The target is the chromosome segregation protein ParM from Serratia: MPAPSKPGRLSAIQKDVLFLLASIEARGNDRPVPVATLLQMINRVRVESVFATNFRASCHTLGARQLVNTFRNEQRHLALMLTDNGRECAALIVAKRTQVS

The starting binder is a nanobody, numbered sequentially along its chain: QVQLVEYGGGSVQAGGYLRLSCVASGSISSINFMGWYRQAPGKERELVASITRRGWTAYADSVKGRFTISRDNAKNTVYLQMNSLKPEDTAVYYCAAFVSRGSNTFYWGQGTQVTVSS

In silico complex, binder last:
């Protein structure tokens, strides 16, 4: 069986989404996270805001790559949760972003 | 609570090899990934290699093709095979484990010195 390798070709926004989802899970979250919440968190720290349409497209790409599951509530708001592959990918991102202890 | 103990550091000539091991104990079922970081004098600690629960690996560019991370789940041990060692690889190597459930917590070993002389 071939050894798994990390996915390539993730955009900075996609890496941020995976990182945030992993961090939220680490705090005990067990529910899908609304895309609007993720966008708010990302735009809080960025100089140039990410547009909602572009952000939703990036989230759908993560879904297509099977790194997240996508959900819609009764108001049809999009929400995400990591898949097992997404958690593996997020773990590599967390490892790379960790500096001095 | 996770405890990590590194083994296998030492001094070698350039072109040589070493194998580091890191034995994990405690609440190890909750570990998301384990990895090796290194810190040379006057430099910041940097990721060398990591391995996730499902076996996905990542390497620093400077060690790709020379270093291999692997895991033996039966022994709760992660290894770093370091081949074709260079003086630039001289550093203290630290094992790390990341636990995401319940908290976002890194656990660190005490470090093991690797010295590569020309």

Every structure and outcome here is a computed prediction, with nothing measured in a lab.

## Candidate 1: G102R

The binder's Gly102, in CDR3, forms a backbone-to-backbone hydrogen bond with the target's Ala26. Does G102R damage the interface?

Yes, predicted binding suffers, and the starting design remains the template, the best design so far. No reliable bound structure emerges, so contacts cannot show why this loop might resist a long, positively charged side chain.

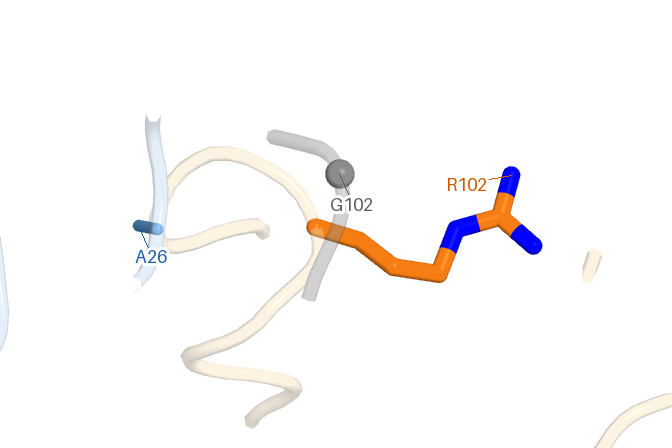
G102R is shown near target Ala26, with the old side chain gray, the new one orange and the target's residues blue. Only one of the repeated predictions is pictured each time, with dashes for its possible hydrogen bonds; the text follows the consensus of the predictions, so the two can differ.

## Candidate 2: T52F/S100R/S103G/N104I

Binder Thr52, in CDR2, hydrogen-bonds to target Glu88 and rests against it and Leu92. Binder Ser100, Ser103 and Asn104 graze target Ala26, with Asn104 also brushing Ser23. Would the T52F/S100R/S103G/N104I variant bind less well than the template?

Yes, it is predicted to bind less well, and the template stays. Its placement is uncertain. Phenylalanine cannot supply threonine's hydroxyl bond, a plausible cost, but any of the mutations could be responsible.

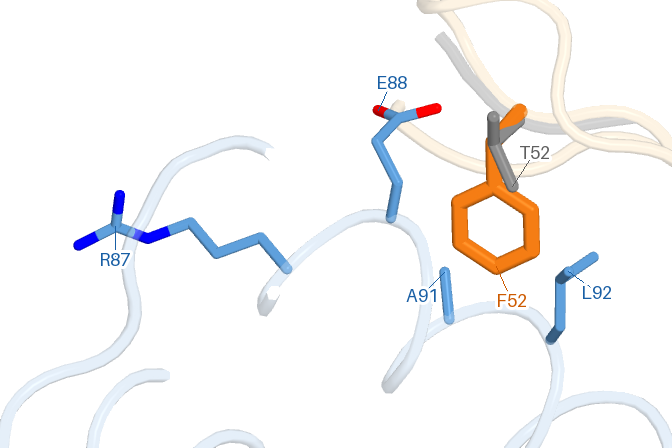
T52F, laid onto the earlier design's pose, appears with target Arg87, Glu88, Ala91 and Leu92.

## Candidate 3: F33L/R54S/W56F/N104L

Binder Phe33, in CDR1, covers target Ala91, Val94 and Ala95. Binder Arg54 leans on target Glu88 and makes a backbone hydrogen bond to it, while Asn104 skims target Ser23 and Ala26. Binder Trp56 spans the target's Pro4 to Pro7 loop and helical Asn85, Glu88, Cys89 and Leu92. What happens with F33L/R54S/W56F/N104L?

Predicted binding weakens, so nothing carries forward. No dependable pose is found. A smaller ring at 56 may bridge loop and helix poorly, though that mutation is not tested alone.

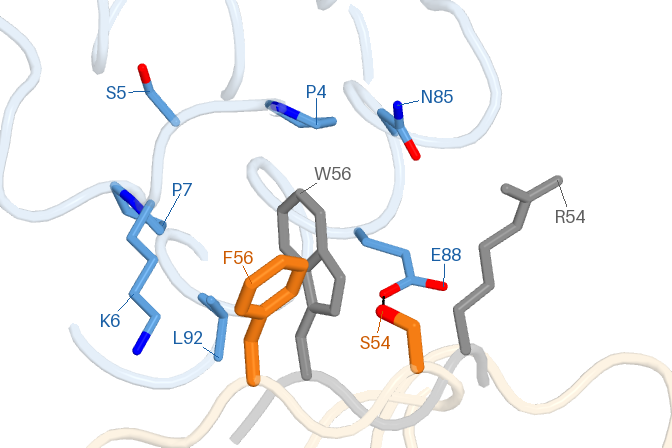
W56F and R54S are shown with target Pro4 to Pro7, Asn85, Glu88 and Leu92.

## Candidate 4: T57E

Binder Thr57 lies just within reach of target Lys6 and Leu92. Assume T57E is introduced. Is binding predicted to drop?

Yes, it is predicted to drop, and the template keeps threonine. Glutamate looks like a natural partner for lysine, but the complex cannot be modelled with confidence, leaving the loss unexplained.

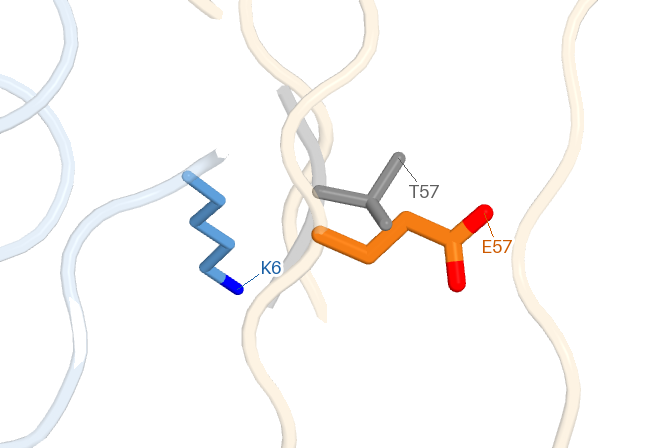
T57E is drawn beside target Lys6.

## Candidate 5: R53Y/F98W/G102Y/N104M

Binder Arg53 brushes target Glu88, and binder Phe98 rests on target Val94. Binder Gly102 has its backbone bond to target Ala26, while Asn104 grazes that residue and target Ser23. Does R53Y/F98W/G102Y/N104M leave the target bound more firmly?

Yes, far more firmly in the prediction, and this becomes the template. Trp98 reaches target Ala91 as well as Val94, and Met104 settles against target Ala26. Tyr53 only skims target Glu88, as Tyr102 does Glu25 and Ala26. Binder Arg101 takes over the backbone bond to Ala26 and lies against target Arg87 despite their like charges. Binder Phe33 and Trp56 lose their packing against target Val94 and Leu92, respectively. Fuller nonpolar coverage by CDR3 may explain the gain, but the credit belongs to the set.

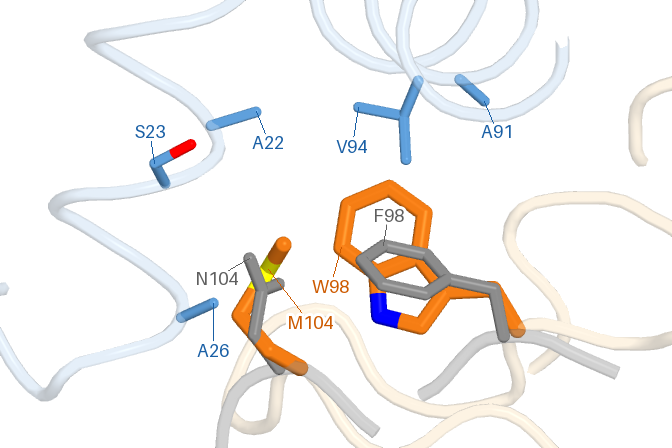
F98W and N104M appear with target Ala22, Ser23, Ala26, Ala91 and Val94.

## Candidate 6: F33L

Binder Phe33 now sits against target Ala91 and Ala95. Is it true that F33L would impair recognition?

No, predicted recognition improves, and Leu33 joins the template. It keeps both alanines and adds target Leu92, suggesting that a branched aliphatic side chain fits this helix face better than a flat ring. The same mutation is part of candidate 3, so a losing combination does not rule out its members.

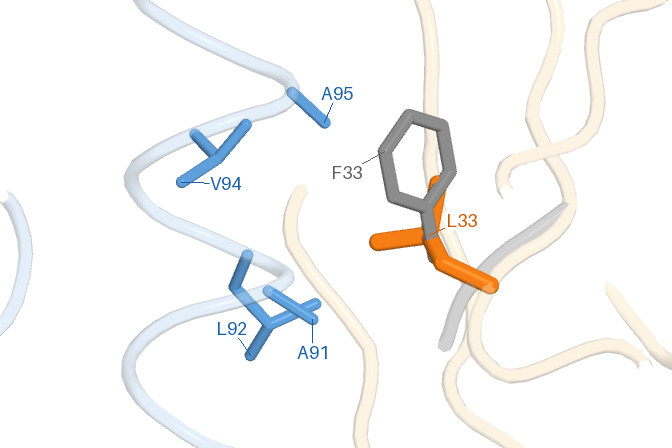
F33L is shown against target Ala91, Leu92, Val94 and Ala95.

## Candidate 7: S50G

Binder Ser50, in CDR2, lightly touches target Leu92 and Ala95. Does S50G harm the interface?

No, binding is expected to hold, and the template is unchanged. Gly50 grazes only Leu92. Binder Leu33 loses its packing on that residue, Arg101 loses its bond to target Ala26 and packing on Arg87, and Met104 gains target Ser23. The serine hydroxyl appears dispensable.

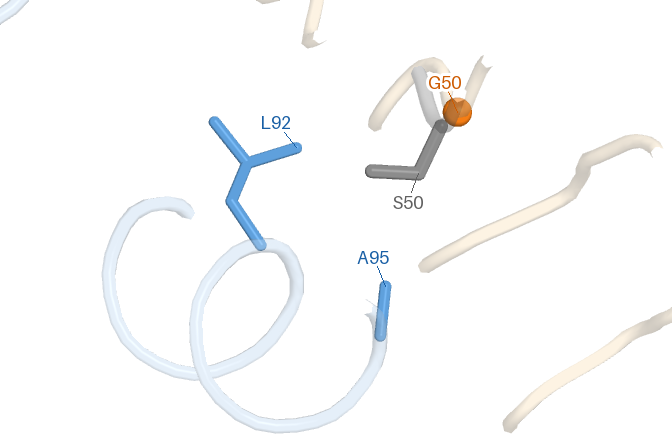
S50G is drawn with target Leu92 and Ala95.

## Candidate 8: S50I

Binder Ser50 still makes only glancing contact with target Leu92 and Ala95. Would the S50I variant bind less well than the template?

Yes, far less well by prediction, so serine stays. Ile50 presses against both residues, and binder Trp56, Met104 and Phe106 gain target Leu92, Ser23 and Ala95, respectively. Binder Arg101 loses the same contacts as in the harmless S50G, so those losses hardly explain the fall. A bulky branch may crowd this spot: added contact need not mean better fit.

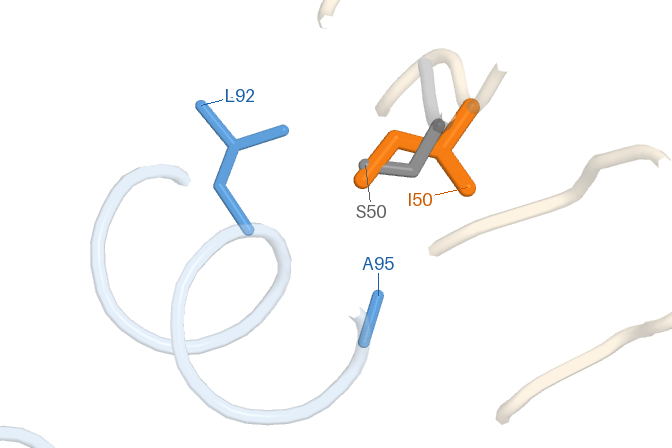
S50I is drawn with target Leu92 and Ala95.

## Candidate 9: L33F/W56R/W98F/Y102G

Binder Leu33 meets target Ala91, Leu92 and Ala95, and Trp56 bridges the target's Ser5 to Pro7 loop and Asn85, Glu88 and Cys89. Binder Trp98 covers target Ala91 and Val94, while Tyr102 brushes target Glu25 and Ala26. What does L33F/W56R/W98F/Y102G do to binding?

Predicted binding gets much weaker, and the template stands. There is no trustworthy pose. Positions 33, 98 and 102 revert to their starting residues, and W56R trades a broad ring for a positive charge that could lie near target Lys6. Both the reversions and that trade may contribute.

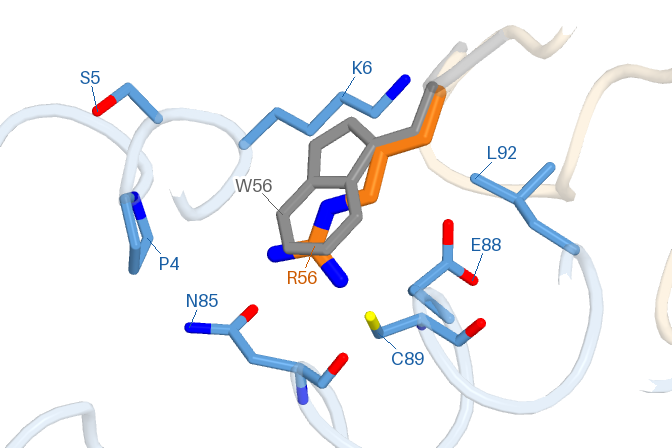
W56R, laid onto the earlier design's pose, appears with target Pro4 to Lys6, Asn85, Glu88, Cys89 and Leu92.

## Candidate 10: N32L

Binder Asn32, in CDR1, has no consistent contact with the target. Suppose N32L is made. Is binding predicted to fall?

No, it is predicted to rise, and Leu32 enters the template. The leucine lies against target Ala91, probably extending the nonpolar patch that binder Leu33 and Trp98 form around that small side chain.

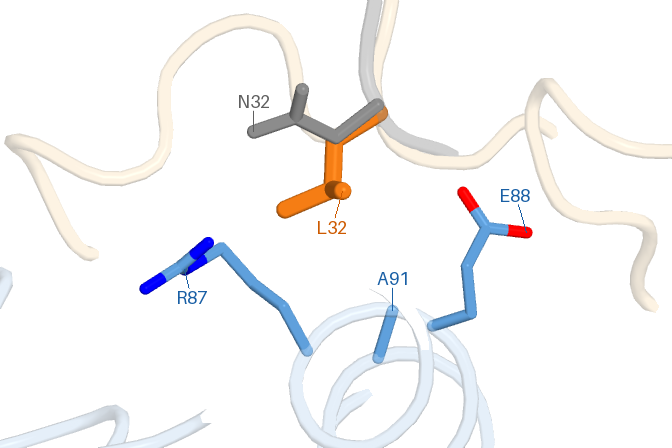
N32L is shown with target Arg87, Glu88 and Ala91.

## Candidate 11: M104V

Binder Met104 now contacts target Ala26 and Val94. Does M104V hold the target more firmly than the template does?

No, the modelled hold is about as firm, and methionine stays. Val104 keeps Ala26 and exchanges Val94 for target Arg27, so either nonpolar side chain seems adequate.

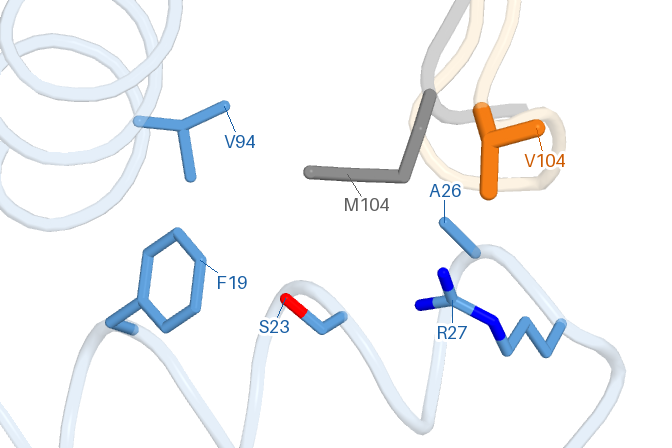
M104V appears among target Phe19, Ser23, Ala26, Arg27 and Val94.

## Candidate 12: Y102F

Binder Tyr102 skims target Glu25 and Ala26. Y102F would impair recognition: true or false?

False: predicted recognition stays steady, and the template keeps tyrosine. Phe102 skims the same residues, suggesting that the hydroxyl adds little. Binder Trp56 gains a hydrogen bond to the backbone of target Pro4, and binder Arg101 a salt bridge with Glu25, without evident net benefit.

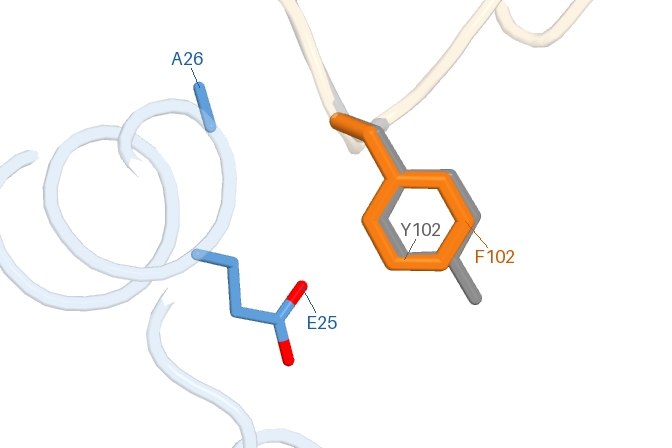
Y102F is drawn beside target Glu25 and Ala26.

## Candidate 13: L32I

Binder Leu32 rests on target Ala91. Is L32I damaging to the interface?

No, predicted binding holds, and leucine remains. Ile32 only grazes Ala91, so nonpolar character may matter more here than exact shape.

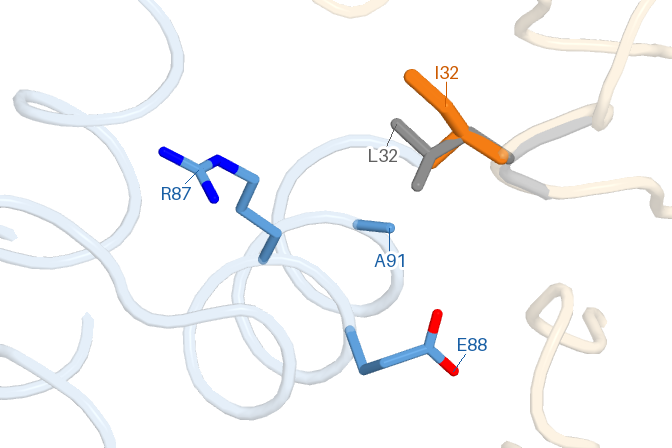
L32I is shown with target Arg87, Glu88 and Ala91.

## Candidate 14: R54S/W98Y/Y102R/S103G

Binder Arg54 hydrogen-bonds to target Asn85 and holds Glu88 through packing and a backbone bond. Binder Trp98 covers target Ala91 and Val94. Binder Tyr102 and Ser103 brush target Ala26, with Tyr102 also reaching Glu25. Would R54S/W98Y/Y102R/S103G bind less well than the template?

Yes, computed binding is weaker, and the set is dropped. Ser54 hydrogen-bonds to Glu88 and meets target Pro4 but loses Asn85. Tyr98 and Gly103 keep their positions' partners, while Arg102 has no lasting contact. Binder Leu32 gains target Arg87 and Glu88, and Met104 gains target Ser23. The lost Asn85 bond may matter, as may arginine at 102, echoing candidate 1, but neither is isolated here.

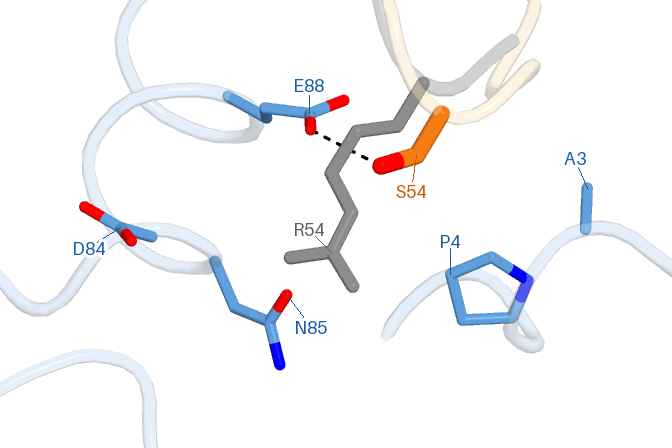
R54S appears with target Ala3, Pro4, Asp84, Asn85 and Glu88.

## Candidate 15: T57D

Binder Thr57 now makes a backbone hydrogen bond to target Lys6. What happens to binding with T57D?

It is predicted to be roughly unchanged, so threonine stays. Asp57 keeps that bond and adds a salt bridge with Lys6, whose benefit may be offset by the cost of stripping water from the charges. The poorer T57E result involves both a longer side chain and an earlier template, so either could account for the difference.

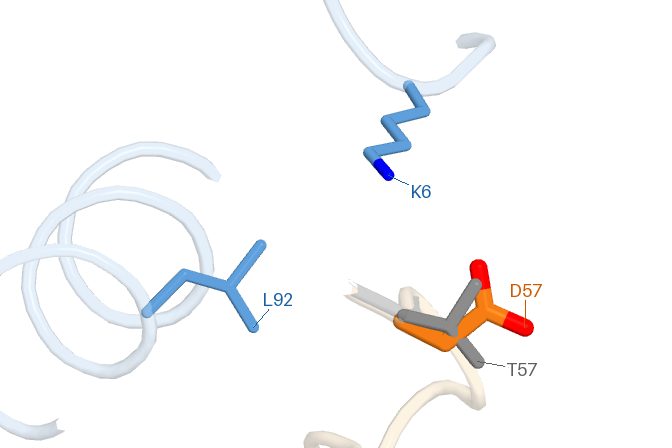
T57D is drawn with target Lys6 and Leu92.

## Candidate 16: L33W

Binder Leu33 nestles against target Ala91, Leu92 and Ala95. If L33W is introduced, is binding predicted to drop?

Yes, it is predicted to drop sharply, and leucine stays. Trp33 keeps the alanines but loses Leu92. With phenylalanine also trailing leucine, this site seems too tight for large rings.

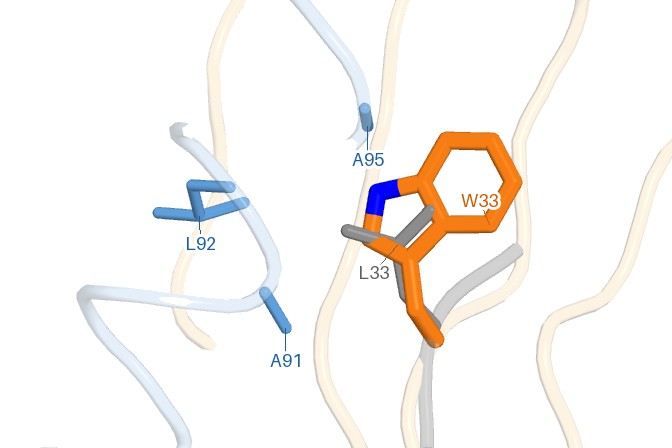
L33W is shown against target Ala91, Leu92 and Ala95.

## Candidate 17: L33S/S50N/G55S/F106L

Binder Leu33 covers target Ala91, Leu92 and Ala95, with Ser50 grazing the latter pair. Binder Gly55 brushes target Glu88, and Phe106 lies on target Val94 and Ala95. Does L33S/S50N/G55S/F106L leave the target more firmly bound?

No, the predicted hold is far weaker, and the template stands. Ser33 scarcely reaches Ala91, Asn50 presses on Leu92 and Ala95, Ser55 has no stable contact, and Leu106 shifts to target Thr98. Binder Leu32 loses Ala91, while Met104 gains target Phe19. Lost nonpolar coverage and crowding at 50 are plausible causes that cannot be separated.

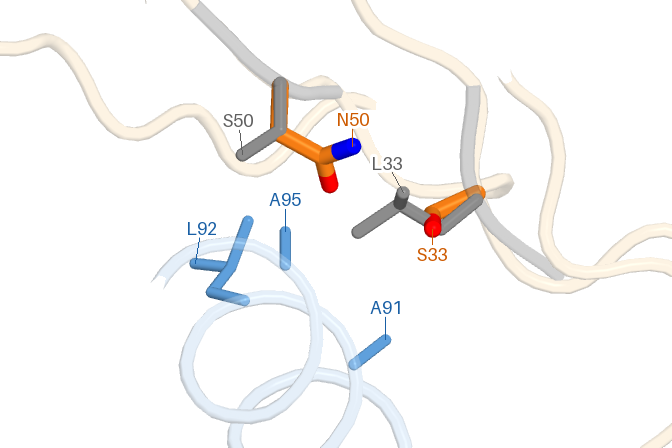
L33S and S50N appear with target Ala91, Leu92 and Ala95.

## What the predictions favor

The best design is candidate 10, which carries N32L/F33L/R53Y/F98W/G102Y/N104M. Its interface is confidently modelled, and it is predicted to bind far better than the start.

Its sequence is: QVQLVEYGGGSVQAGGYLRLSCVASGSISSILLMGWYRQAPGKERELVASITYRGWTAYADSVKGRFTISRDNAKNTVYLQMNSLKPEDTAVYYCAAWVSRYSMTFYWGQGTQVTVSS

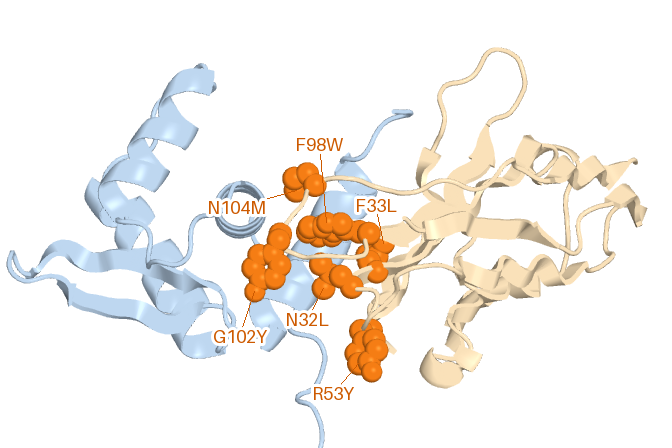
The final complex shows the target in pale blue and the binder in pale orange, with side chains that differ from the start as orange spheres.

The predictions favor nonpolar coverage of the target's helix face at Ala91, Leu92, Val94 and Ala95. On the binder, that means leucine at 33 and leucine or isoleucine at 32. Trp98 and Phe106 complete the patch, though they are tested only in combinations. Framework Tyr37 hydrogen-bonds to the backbone of target Ala95, and binder Arg45, Leu47 and Trp108 pack toward the target's C-terminus, all untested by mutation.

In CDR2, the favored design keeps hydrogen bonds from Thr52 and Arg54 to target Glu88, from Arg54 to target Asn85, and from the backbone at 57 to target Lys6, with the broad ring of Trp56 bridging loop and helix. In CDR3, Arg101 lies against target Glu25 and Arg87, while methionine or valine serves at 104 and tyrosine or phenylalanine at 102.

The predictions favor keeping binder position 50 small, and avoiding aromatic rings at 33, arginine at 102 and, at least on the starting design, glutamate at 57. Every combination that replaces Thr52, Arg54 or Trp56 fares worse, and added salt bridges bring no clear predicted gain.